# Mutational analysis of a nanobody designed against Chlamydia caviae demethylmenaquinone methyltransferase

Target sequence: MQLSTNKPDLQEMFDSLAPKYDRINSILSLGMHHLWNRKFSKMLGKSECLLDLCSGTGKVAYRYIHDYPKSQAILVDFSSNMLAIAKQRYPKAPFTFIEGDIAQLPIDQESHTLAAISYGLRNLPDRKNALNEIHRILKPNGCLGILELTSPSDNHPMYLAHRLYLKFLVPLIGRLCSKNKQAYHYLAESIKNLPKDDYLEQLFKDAQFQISKKRKFAFGAATIWILQKI

Starting nanobody (VHH) sequence: DVQLVESGGGLVQAGGSLRLSCAASGFTFSRKALYWGRQAPGKGREWVSGISDTGGRTAYASSVKGRFTISRDNAKNTLYLQMNNLKPEDTALYYCAKETGDDSDFFYWGQGTQVTVSS

Structure prediction before any mutation:
Amino acid sequence: MQLSTNKPDLQEMFDSLAPKYDRINSILSLGMHHLWNRKFSKMLGKSECLLDLCSGTGKVAYRYIHDYPKSQAILVDFSSNMLAIAKQRYPKAPFTFIEGDIAQLPIDQESHTLAAISYGLRNLPDRKNALNEIHRILKPNGCLGILELTSPSDNHPMYLAHRLYLKFLVPLIGRLCSKNKQAYHYLAESIKNLPKDDYLEQLFKDAQFQISKKRKFAFGAATIWILQKI
Amino acid sequence: DVQLVESGGGLVQAGGSLRLSCAASGFTFSRKALYWGRQAPGKGREWVSGISDTGGRTAYASSVKGRFTISRDNAKNTLYLQMNNLKPEDTALYYCAKETGDDSDFFYWGQGTQVTVSS
Repeated sequence: MQLSTNKPDLQEMFDSLAPKYDRINSILSLGMHHLWNRKFSKMLGKSECLLDLCSGTGKVAYRYIHDYPKSQAILVDFSSNMLAIAKQRYPKAPFTFIEGDIAQLPIDQESHTLAAISYGLRNLPDRKNALNEIHRILKPNGCLGILELTSPSDNHPMYLAHRLYLKFLVPLIGRLCSKNKQAYHYLAESIKNLPKDDYLEQLFKDAQFQISKKRKFAFGAATIWILQKI
Repeated sequence: DVQLVESGGGLVQAGGSLRLSCAASGFTFSRKALYWGRQAPGKGREWVSGISDTGGRTAYASSVKGRFTISRDNAKNTLYLQMNNLKPEDTALYYCAKETGDDSDFFYWGQGTQVTVSS
């Protein structure tokens, strides 16, 4: 099994980030991630169960249950600390927690109608195998929602402003508050490695998904896709 | 028609081991992922471990990882949980489970087998 070619022990890194994870995402999203989570929940649509992959601290799954109160959610993350925070934060929510690698889940083929990944796809060491596993788990015509931080198109007039913000301000904030070197190293790497839409969309197509909806926010800093299993 | 019958529970001292079994009937065992869950007194039921239909993929809650091993024997329609280095906090009613497809519940659970770990 191959975990990562360039960053050993991603599980240990995300476990160490878990206490600061929400603050890191707020910095990366300019504080707008709660608005994007709301739109994502609406675009996902009603289902009896959401399979929240790379669930982190559970904010997206909780927003989904708020919008669809009769639903339940399965939260999957390979970080035990992330899931522990979600359980502590939302003790009454209708959540089931599975600690695992989304590229190798013990979940039946064609057993789910709706899955979601929010803010996790860019960090996966093998995105293709993860997408193939999700494809296997989804029922025919099942849907995968993806919400991700993305790099604006080079053609967009705000590209340079967005790049300067990420390049200059976020590391500066990190140095001013630098009691956790791993958290701020993660911020710096996240800025360097923001994926472009075109790259991700080719991966979706290769994994036998069709894009049914796409919406960009903050001049391309975040993108939501709703994919359908072909 | 579906039956999941757990056995192998009991009283054991801390540091000890138990092997739980779950005999399954009423569905095609070899085509279904299976799970163990547990419920400690006064707490909600929690997921413990899962195993794919072939046994090739397993996952564990962090509280049991490295101590518990899930396995299955598809020829005998039986799911197992080997529990080593047991701790008092492992005291619970242990259930095996499968996915239902039923709108009202995600898992179908067996009746459970009691595990009690004394200090």

The site on the methyltransferase combines a strand surface, including Ile74, Thr96 and Ile98, with a loop running from Gln104 to Asp108. The nanobody's CDR1 and CDR2 meet the loop, while framework Trp47 and two CDR3 phenylalanines lie against the strands. Numbering is sequential along each chain.

All structures and effects on binding are computed, and none has been tested experimentally. Each trial mutates the best design so far, called the parent sequence, and is compared with it.

## Trial 1: Arg57→Ser, Asp103→His, Phe107→Thr

Together, these mutations are predicted to be deleterious. In the parent sequence, CDR2 Arg57 lies against target Gln104 and Leu105 and forms a salt bridge with Glu133. In CDR3, Phe107 rests on target Thr96, while Asp103 has no steady partner. The variant has no reliable pose, possibly because serine and threonine are too short to replace those contacts.

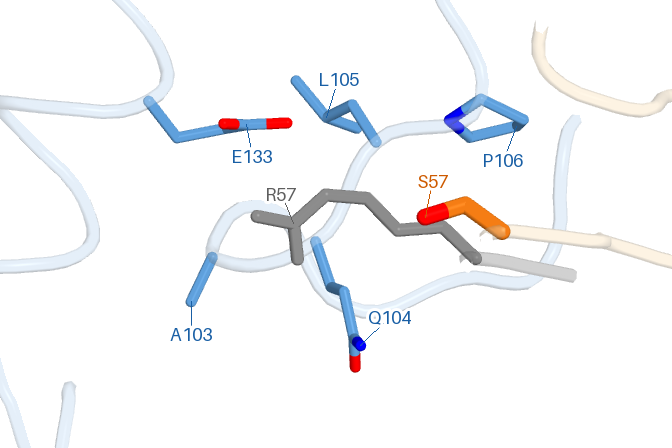
Arg57→Ser near target Gln104, Leu105 and Glu133, with the old side chain gray, the new one orange and target residues blue. These views use one predicted model apiece and draw its polar contacts as dashes; the text follows the consensus of the predictions, so the two can differ.

## Trial 2: Ala33→Ile, Phe106→Asn

The modelled interaction gets weaker with this pair. Ala33 in CDR1 touches target Ile107 and makes a backbone hydrogen bond to Asp108, while Phe106 in CDR3 covers target Cys49 and Ile74. Isoleucine may crowd the loop and asparagine offers less nonpolar surface, but the variant cannot be placed with confidence.

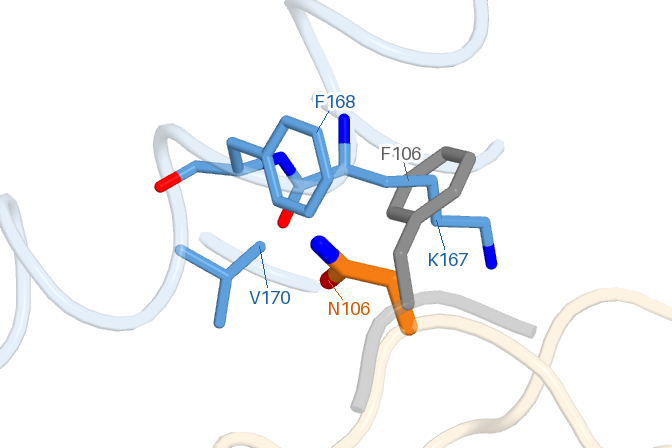
Phe106→Asn, with the parent overlaid on the new pose near target Lys167, Phe168 and Val170.

## Trial 3: Ile51→Tyr, Arg57→Tyr

These two CDR2 tyrosines come out behind in the prediction. Ile51 originally only grazes target Pro106, whereas Arg57 pairs with target Glu133. A neutral ring cannot reproduce that salt bridge, which may help explain why no dependable pose emerges.

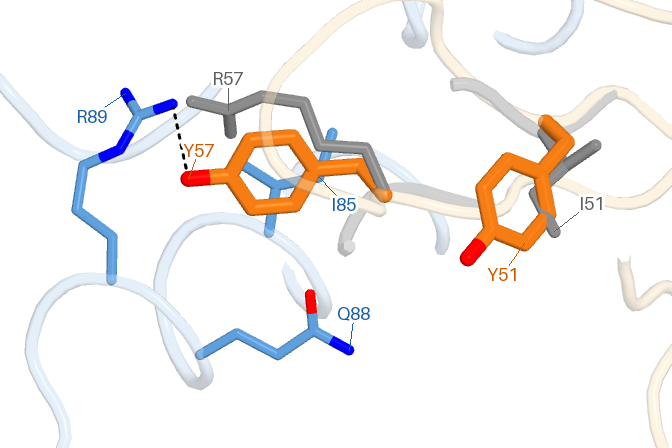
Arg57→Tyr and Ile51→Tyr, with the parent overlaid on the new pose near target Ile85, Gln88 and Arg89.

## Trial 4: Ala33→Val, Asp103→Tyr

Predicted affinity is lower for this combination, and its placement is uncertain. Binder Asp103 has no steady contact to lose, so branched valine may fit poorly where Ala33 approaches target Ile107 and Asp108. An effect of the bulky tyrosine cannot be excluded.

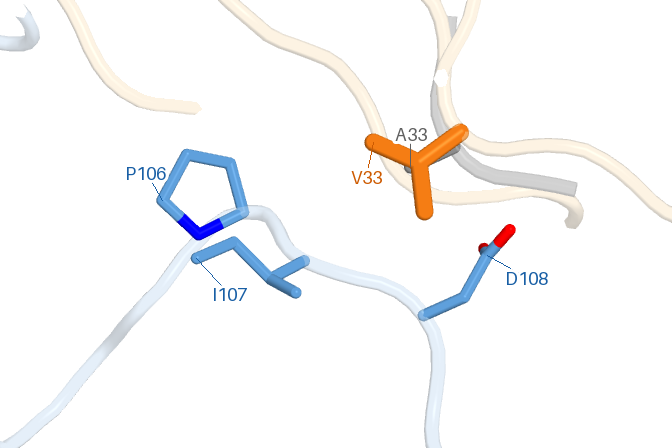
Ala33→Val beside target Pro106, Ile107 and Asp108.

## Trial 5: Arg57→Phe, Glu99→His, Asp103→Arg

This variant is less likely to bind, by the model. Replacing CDR3 Glu99 removes a negative charge near target Asp108, but phenylalanine cannot keep the salt bridge to target Glu133, and binder position 103 reverses its charge. Without a settled pose, the cause remains open.

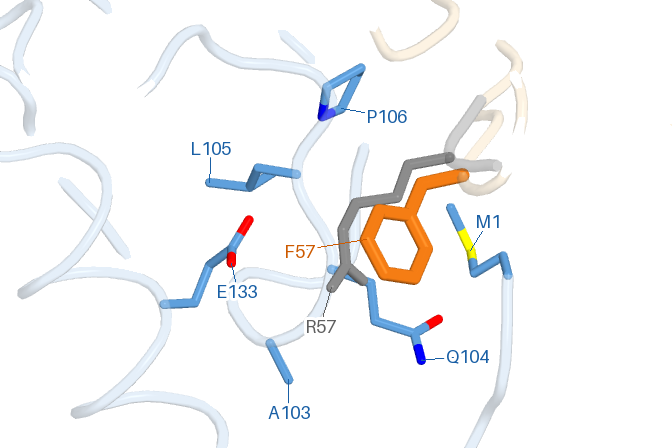
Arg57→Phe near target Gln104, Leu105, Pro106 and Glu133.

## Trial 6: Glu99→His, Phe106→Asn

The pair is predicted to be neutral, and the parent sequence stays. His99 rests against target Ser111, without the former repulsion from Asp108, while Asn106 gives up target Cys49 and Ile74 and only brushes Gln72. The pose shifts: binder Glu46 gains a salt bridge to target Lys87, and binder Ser62 loses its backbone hydrogen bond to target Glu99. Gains and losses may cancel.

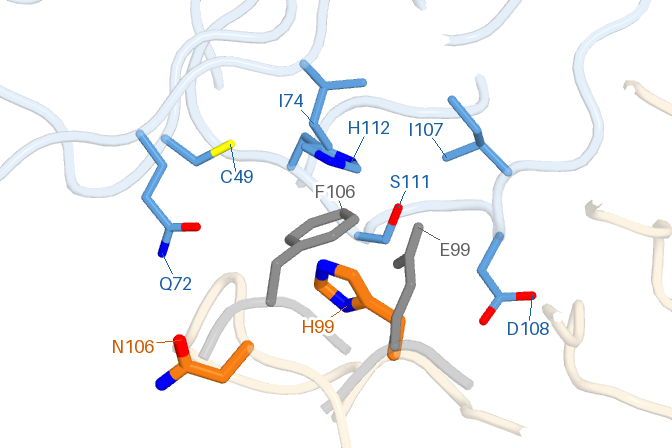
Phe106→Asn and Glu99→His among target Gln72, Ile74, Asp108 and Ser111.

## Trial 7: Lys32→Arg, Ala33→Tyr, Phe106→Asp

With these mutations, the modelled interaction weakens. CDR1 Lys32 originally pairs with target Asp108, and arginine preserves its charge. Likelier difficulties are the large ring replacing Ala33 and the carboxylate introduced where Phe106 meets nonpolar target Ile74, although no trustworthy pose confirms either.

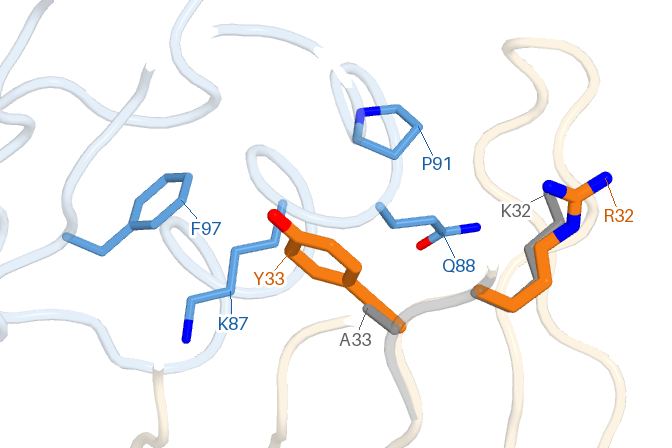
Ala33→Tyr and Lys32→Arg, with the parent overlaid on the new pose near target Lys87, Gln88 and Phe97.

## Trial 8: Tyr35→Val, Phe106→Trp

This combination falls behind in the prediction and has no well-defined pose. Valine cannot make the hydrogen bond from CDR1 Tyr35 to the backbone of target Pro106. Tryptophan keeps binder position 106 aromatic, but its own effect is not isolated.

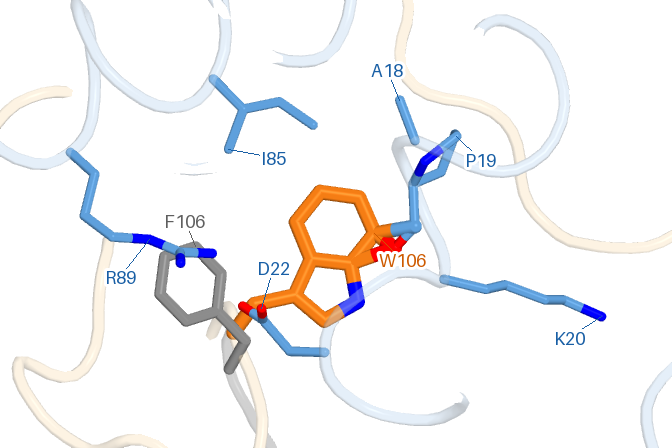
Phe106→Trp, with the parent overlaid on the new pose near target Pro19, Lys20 and Ile85.

## Trial 9: Ala33→Asn, Tyr35→Val

Changing these two CDR1 residues lowers predicted affinity. Both originally hydrogen-bond to the target loop, at Asp108 and Pro106 respectively. Enlarging one while removing the other's hydroxyl plausibly disrupts that fit, and the resulting pose is unreliable.

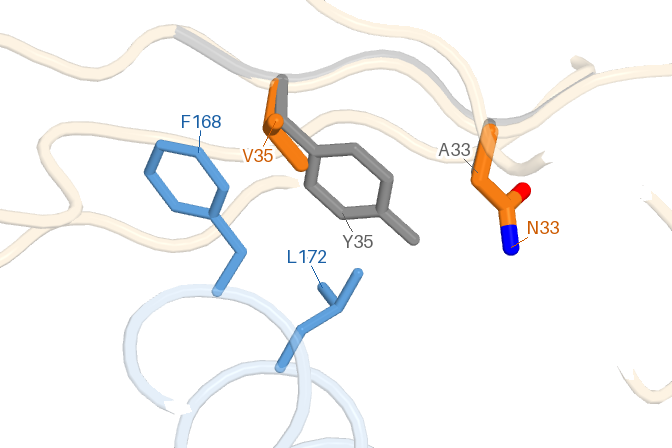
Tyr35→Val and Ala33→Asn, with the parent overlaid on the new pose near target Phe168 and Leu172.

## Trial 10: Lys32→Gln, Ala59→Phe, Asp103→Lys

The model makes this variant less likely to bind and finds no convincing placement. Glutamine lacks the charge that pairs Lys32 with target Asp108, and phenylalanine may be too large where CDR2 Ala59 meets target Pro106. The new lysine replaces a residue without steady contacts.

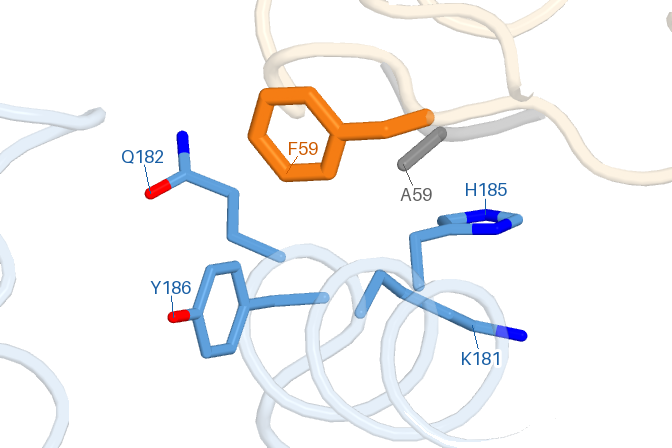
Ala59→Phe, with the parent overlaid on the new pose near target Gln182, His185 and Tyr186.

## Trial 11: Arg57→Leu, Asp103→His, Phe106→Leu

These mutations are deleterious in the prediction, leaving the pose unresolved. Leucine preserves some nonpolar surface, but supplies neither the charge facing target Glu133 nor the flat ring against target Ile74. Either loss could contribute, as could the histidine.

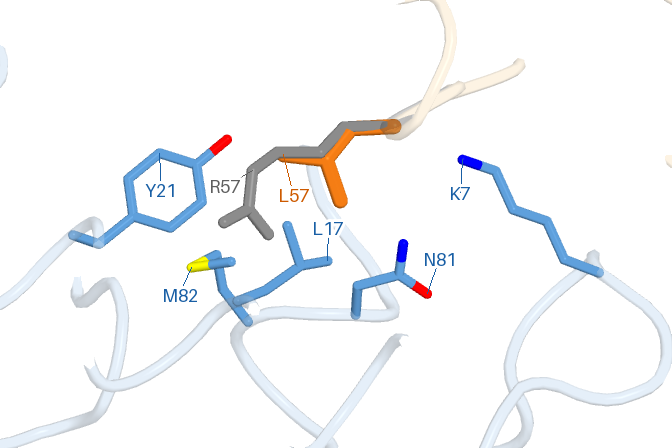
Arg57→Leu, with the parent overlaid on the new pose near target Leu17, Tyr21 and Met82.

## Trial 12: Thr58→Ile, Glu99→Gln

The modelled interaction gets far stronger, and both mutations enter the parent sequence. Binder Glu99 had placed a negative charge beside target Asp108. Glutamine has similar reach, but its neutral amide can donate hydrogen bonds: it lies against target Ile107 and Asp108 and bonds to the Asp108 backbone and to Ser111.

Elsewhere, binder Arg57 gains contact with target Pro106, binder Phe106 reaches target Ile98, and binder Ser62 hydrogen-bonds to target Ser80. CDR2 Ile58 only grazes target Gln104, where threonine had no steady contact. Glutamine is therefore the likelier contributor, although neither mutation is tested alone.

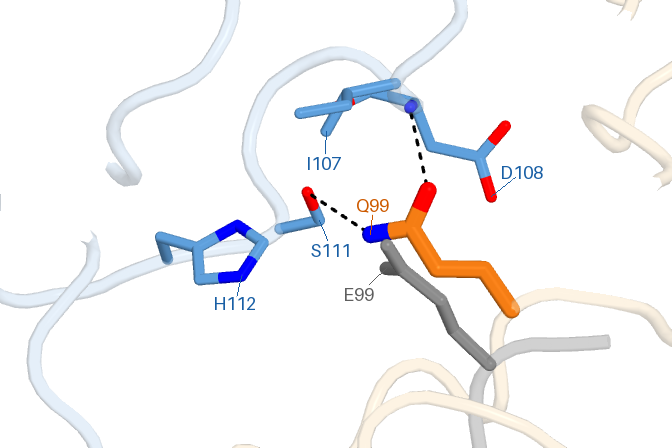
Glu99→Gln beside target Ile107, Asp108, Ser111 and His112.

## Trial 13: Arg31→Lys, Ala33→Ser, Gly56→Asp

This set comes out slightly ahead in the prediction and is carried forward. Ser33 keeps the backbone hydrogen bond to target Asp108 and adds another through its small hydroxyl group. CDR2 Asp56 turns a marginal contact with target Gln104 into a backbone hydrogen bond, while Lys31, like the arginine before it, scarcely reaches target Asp108. The two added bonds may explain the modest gain.

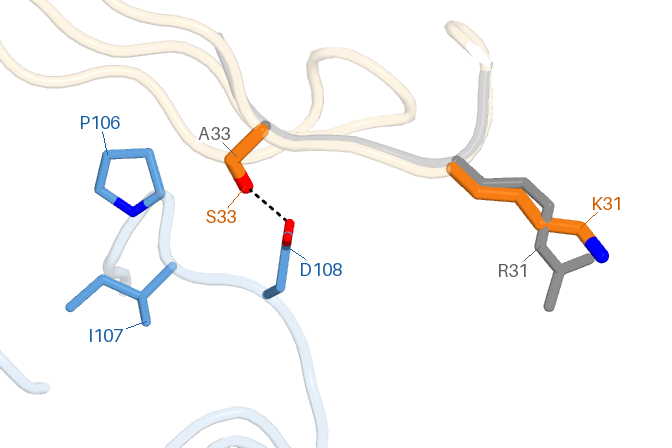
Ala33→Ser and Arg31→Lys near target Pro106, Ile107 and Asp108.

## Trial 14: Lys32→Arg, Leu34→Met, Thr100→Ser, Asp102→Arg

Predicted affinity is slightly higher, and all four mutations are retained. Arg32 only brushes target Asp108, giving up lysine's salt bridge, and the other three positions have no steady contact before or after. Binder Phe106 gains target Ile107, while binder Asp103 loses a backbone hydrogen bond to target Gln72. These contacts do not clearly explain the improvement.

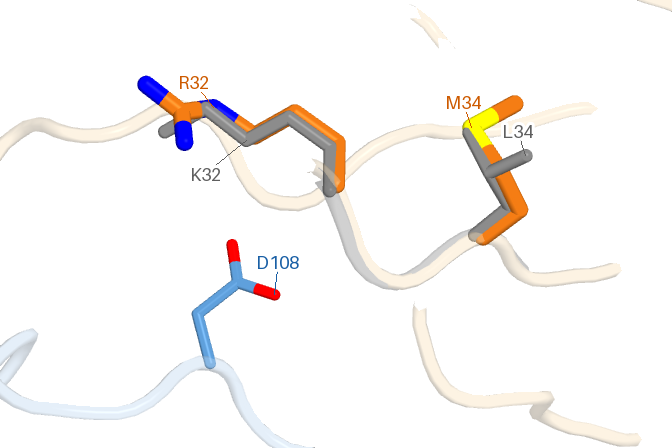
Lys32→Arg and Leu34→Met with target Asp108.

## Trial 15: Gly50→Ser, Ser52→Leu

This CDR2 pair is predicted to be strongly deleterious. In the parent sequence, Ser52 sits against target Pro106 and Gly50 lightly touches it. Both replacements add volume and may leave the proline ring too little room, though the variant has no reliable pose to inspect.

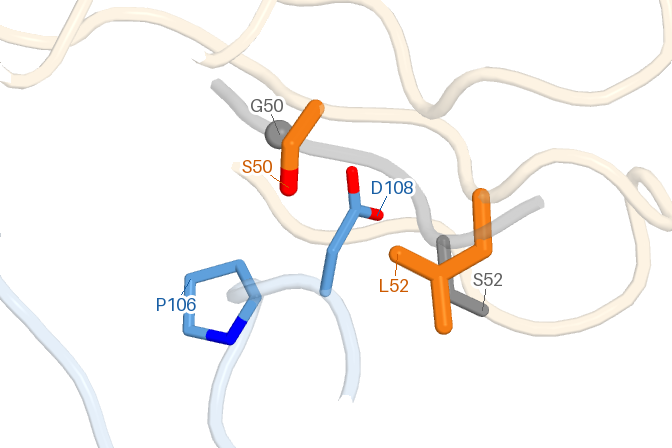
Ser52→Leu and Gly50→Ser near target Pro106 and Asp108.

## Trial 16: Gln99→Met, Asp103→Gly

Predicted affinity is about unchanged, and neither mutation is kept. Methionine exchanges glutamine's hydrogen bonds for packing against target Ile74, Ile107 and His112. Binder Asp103 by now forms a salt bridge with target Lys139 but also lies near negatively charged Glu48; glycine removes both interactions and makes a backbone hydrogen bond to target Gln72. Nonpolar contact may compensate for the lost polar bonds.

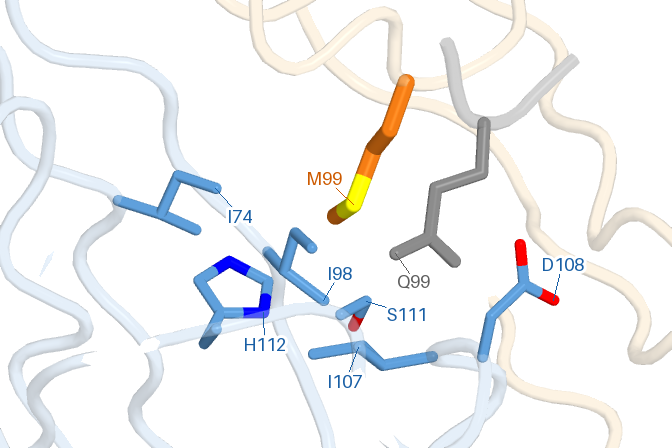
Gln99→Met among target Ile74, Ile107, Asp108 and His112.

## Trial 17: Lys31→His, Arg32→Tyr, Arg57→Glu

By the model, this variant is far less likely to bind, and its pose is undetermined. The two CDR1 residues previously only skim target Asp108, whereas Arg57 spans target Gln104, Leu105, Pro106, Glu133 and Arg136. Glutamate might suit Arg136, but would turn attraction to Glu133 into repulsion, a plausible source of the loss.

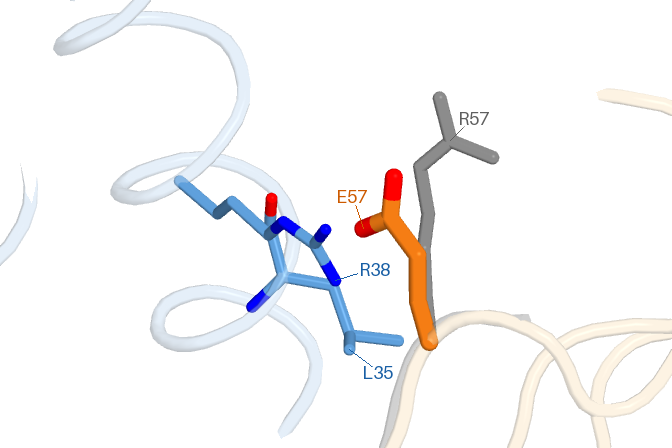
Arg57→Glu, with the parent overlaid on the new pose near target Leu35 and Arg38.

## Trial 18: Arg32→Lys, Gln99→Leu

The pair comes out behind in the prediction. Restoring Lys32 does not restore its salt bridge. Leu99 loses glutamine's hydrogen bonds and only grazes target Ile74, Ile107, Ser111 and His112, suggesting that its branched chain fits less well than flexible methionine. Despite some new contacts elsewhere, binder Asp56 loses its bond to target Gln104, and binder Arg57 its packing against target Glu133.

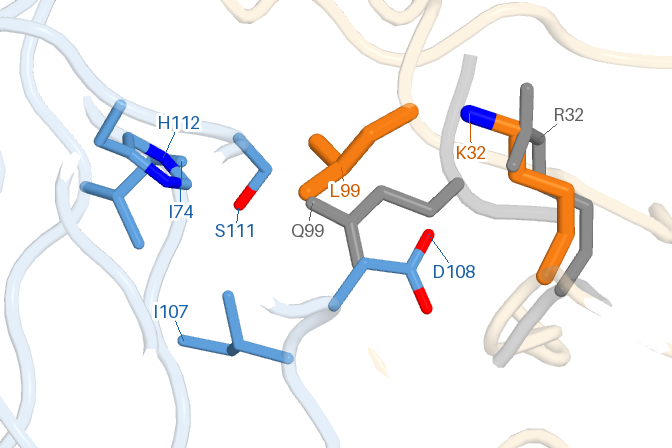
Gln99→Leu and Arg32→Lys near target Ile107, Asp108, Ser111 and His112.

## What the target wants from a binder

The best design comes from trial 14, incorporates the mutations of trials 12 and 13, and finishes far ahead of the start with a confidently predicted interface.

Final sequence: DVQLVESGGGLVQAGGSLRLSCAASGFTFSKRSMYWGRQAPGKGREWVSGISDTGDRIAYASSVKGRFTISRDNAKNTLYLQMNNLKPEDTALYYCAKQSGRDSDFFYWGQGTQVTVSS

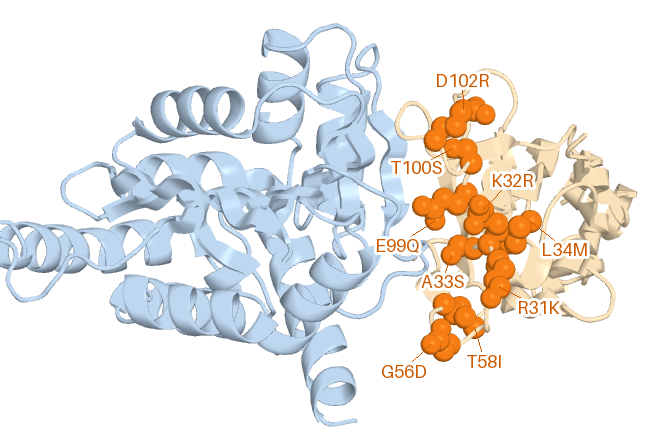
The final complex, with the target pale blue, the binder pale orange and side chains that differ from the start as orange spheres.

The predictions favor a close fit around the target's Gln104–Asp108 loop. Binder position 99 suits an uncharged residue that engages this surface: glutamine hydrogen-bonds to target Asp108 and Ser111, and methionine appears to offer an alternative through packing. Small residues are favored at binder positions 33, 50, 52 and 59, with serine at 33 adding a hydrogen bond. Binder Tyr35 bonds to the loop backbone, and Arg57 supplies length and a positive charge for target Glu133. The aromatic binder residues Trp47, Phe106 and Phe107 cover the target strands.

The predictions disfavor an acid at binder position 99, added bulk against the loop, and replacement of Tyr35 or Arg57. Because every trial combines mutations, each of these preferences remains an inference.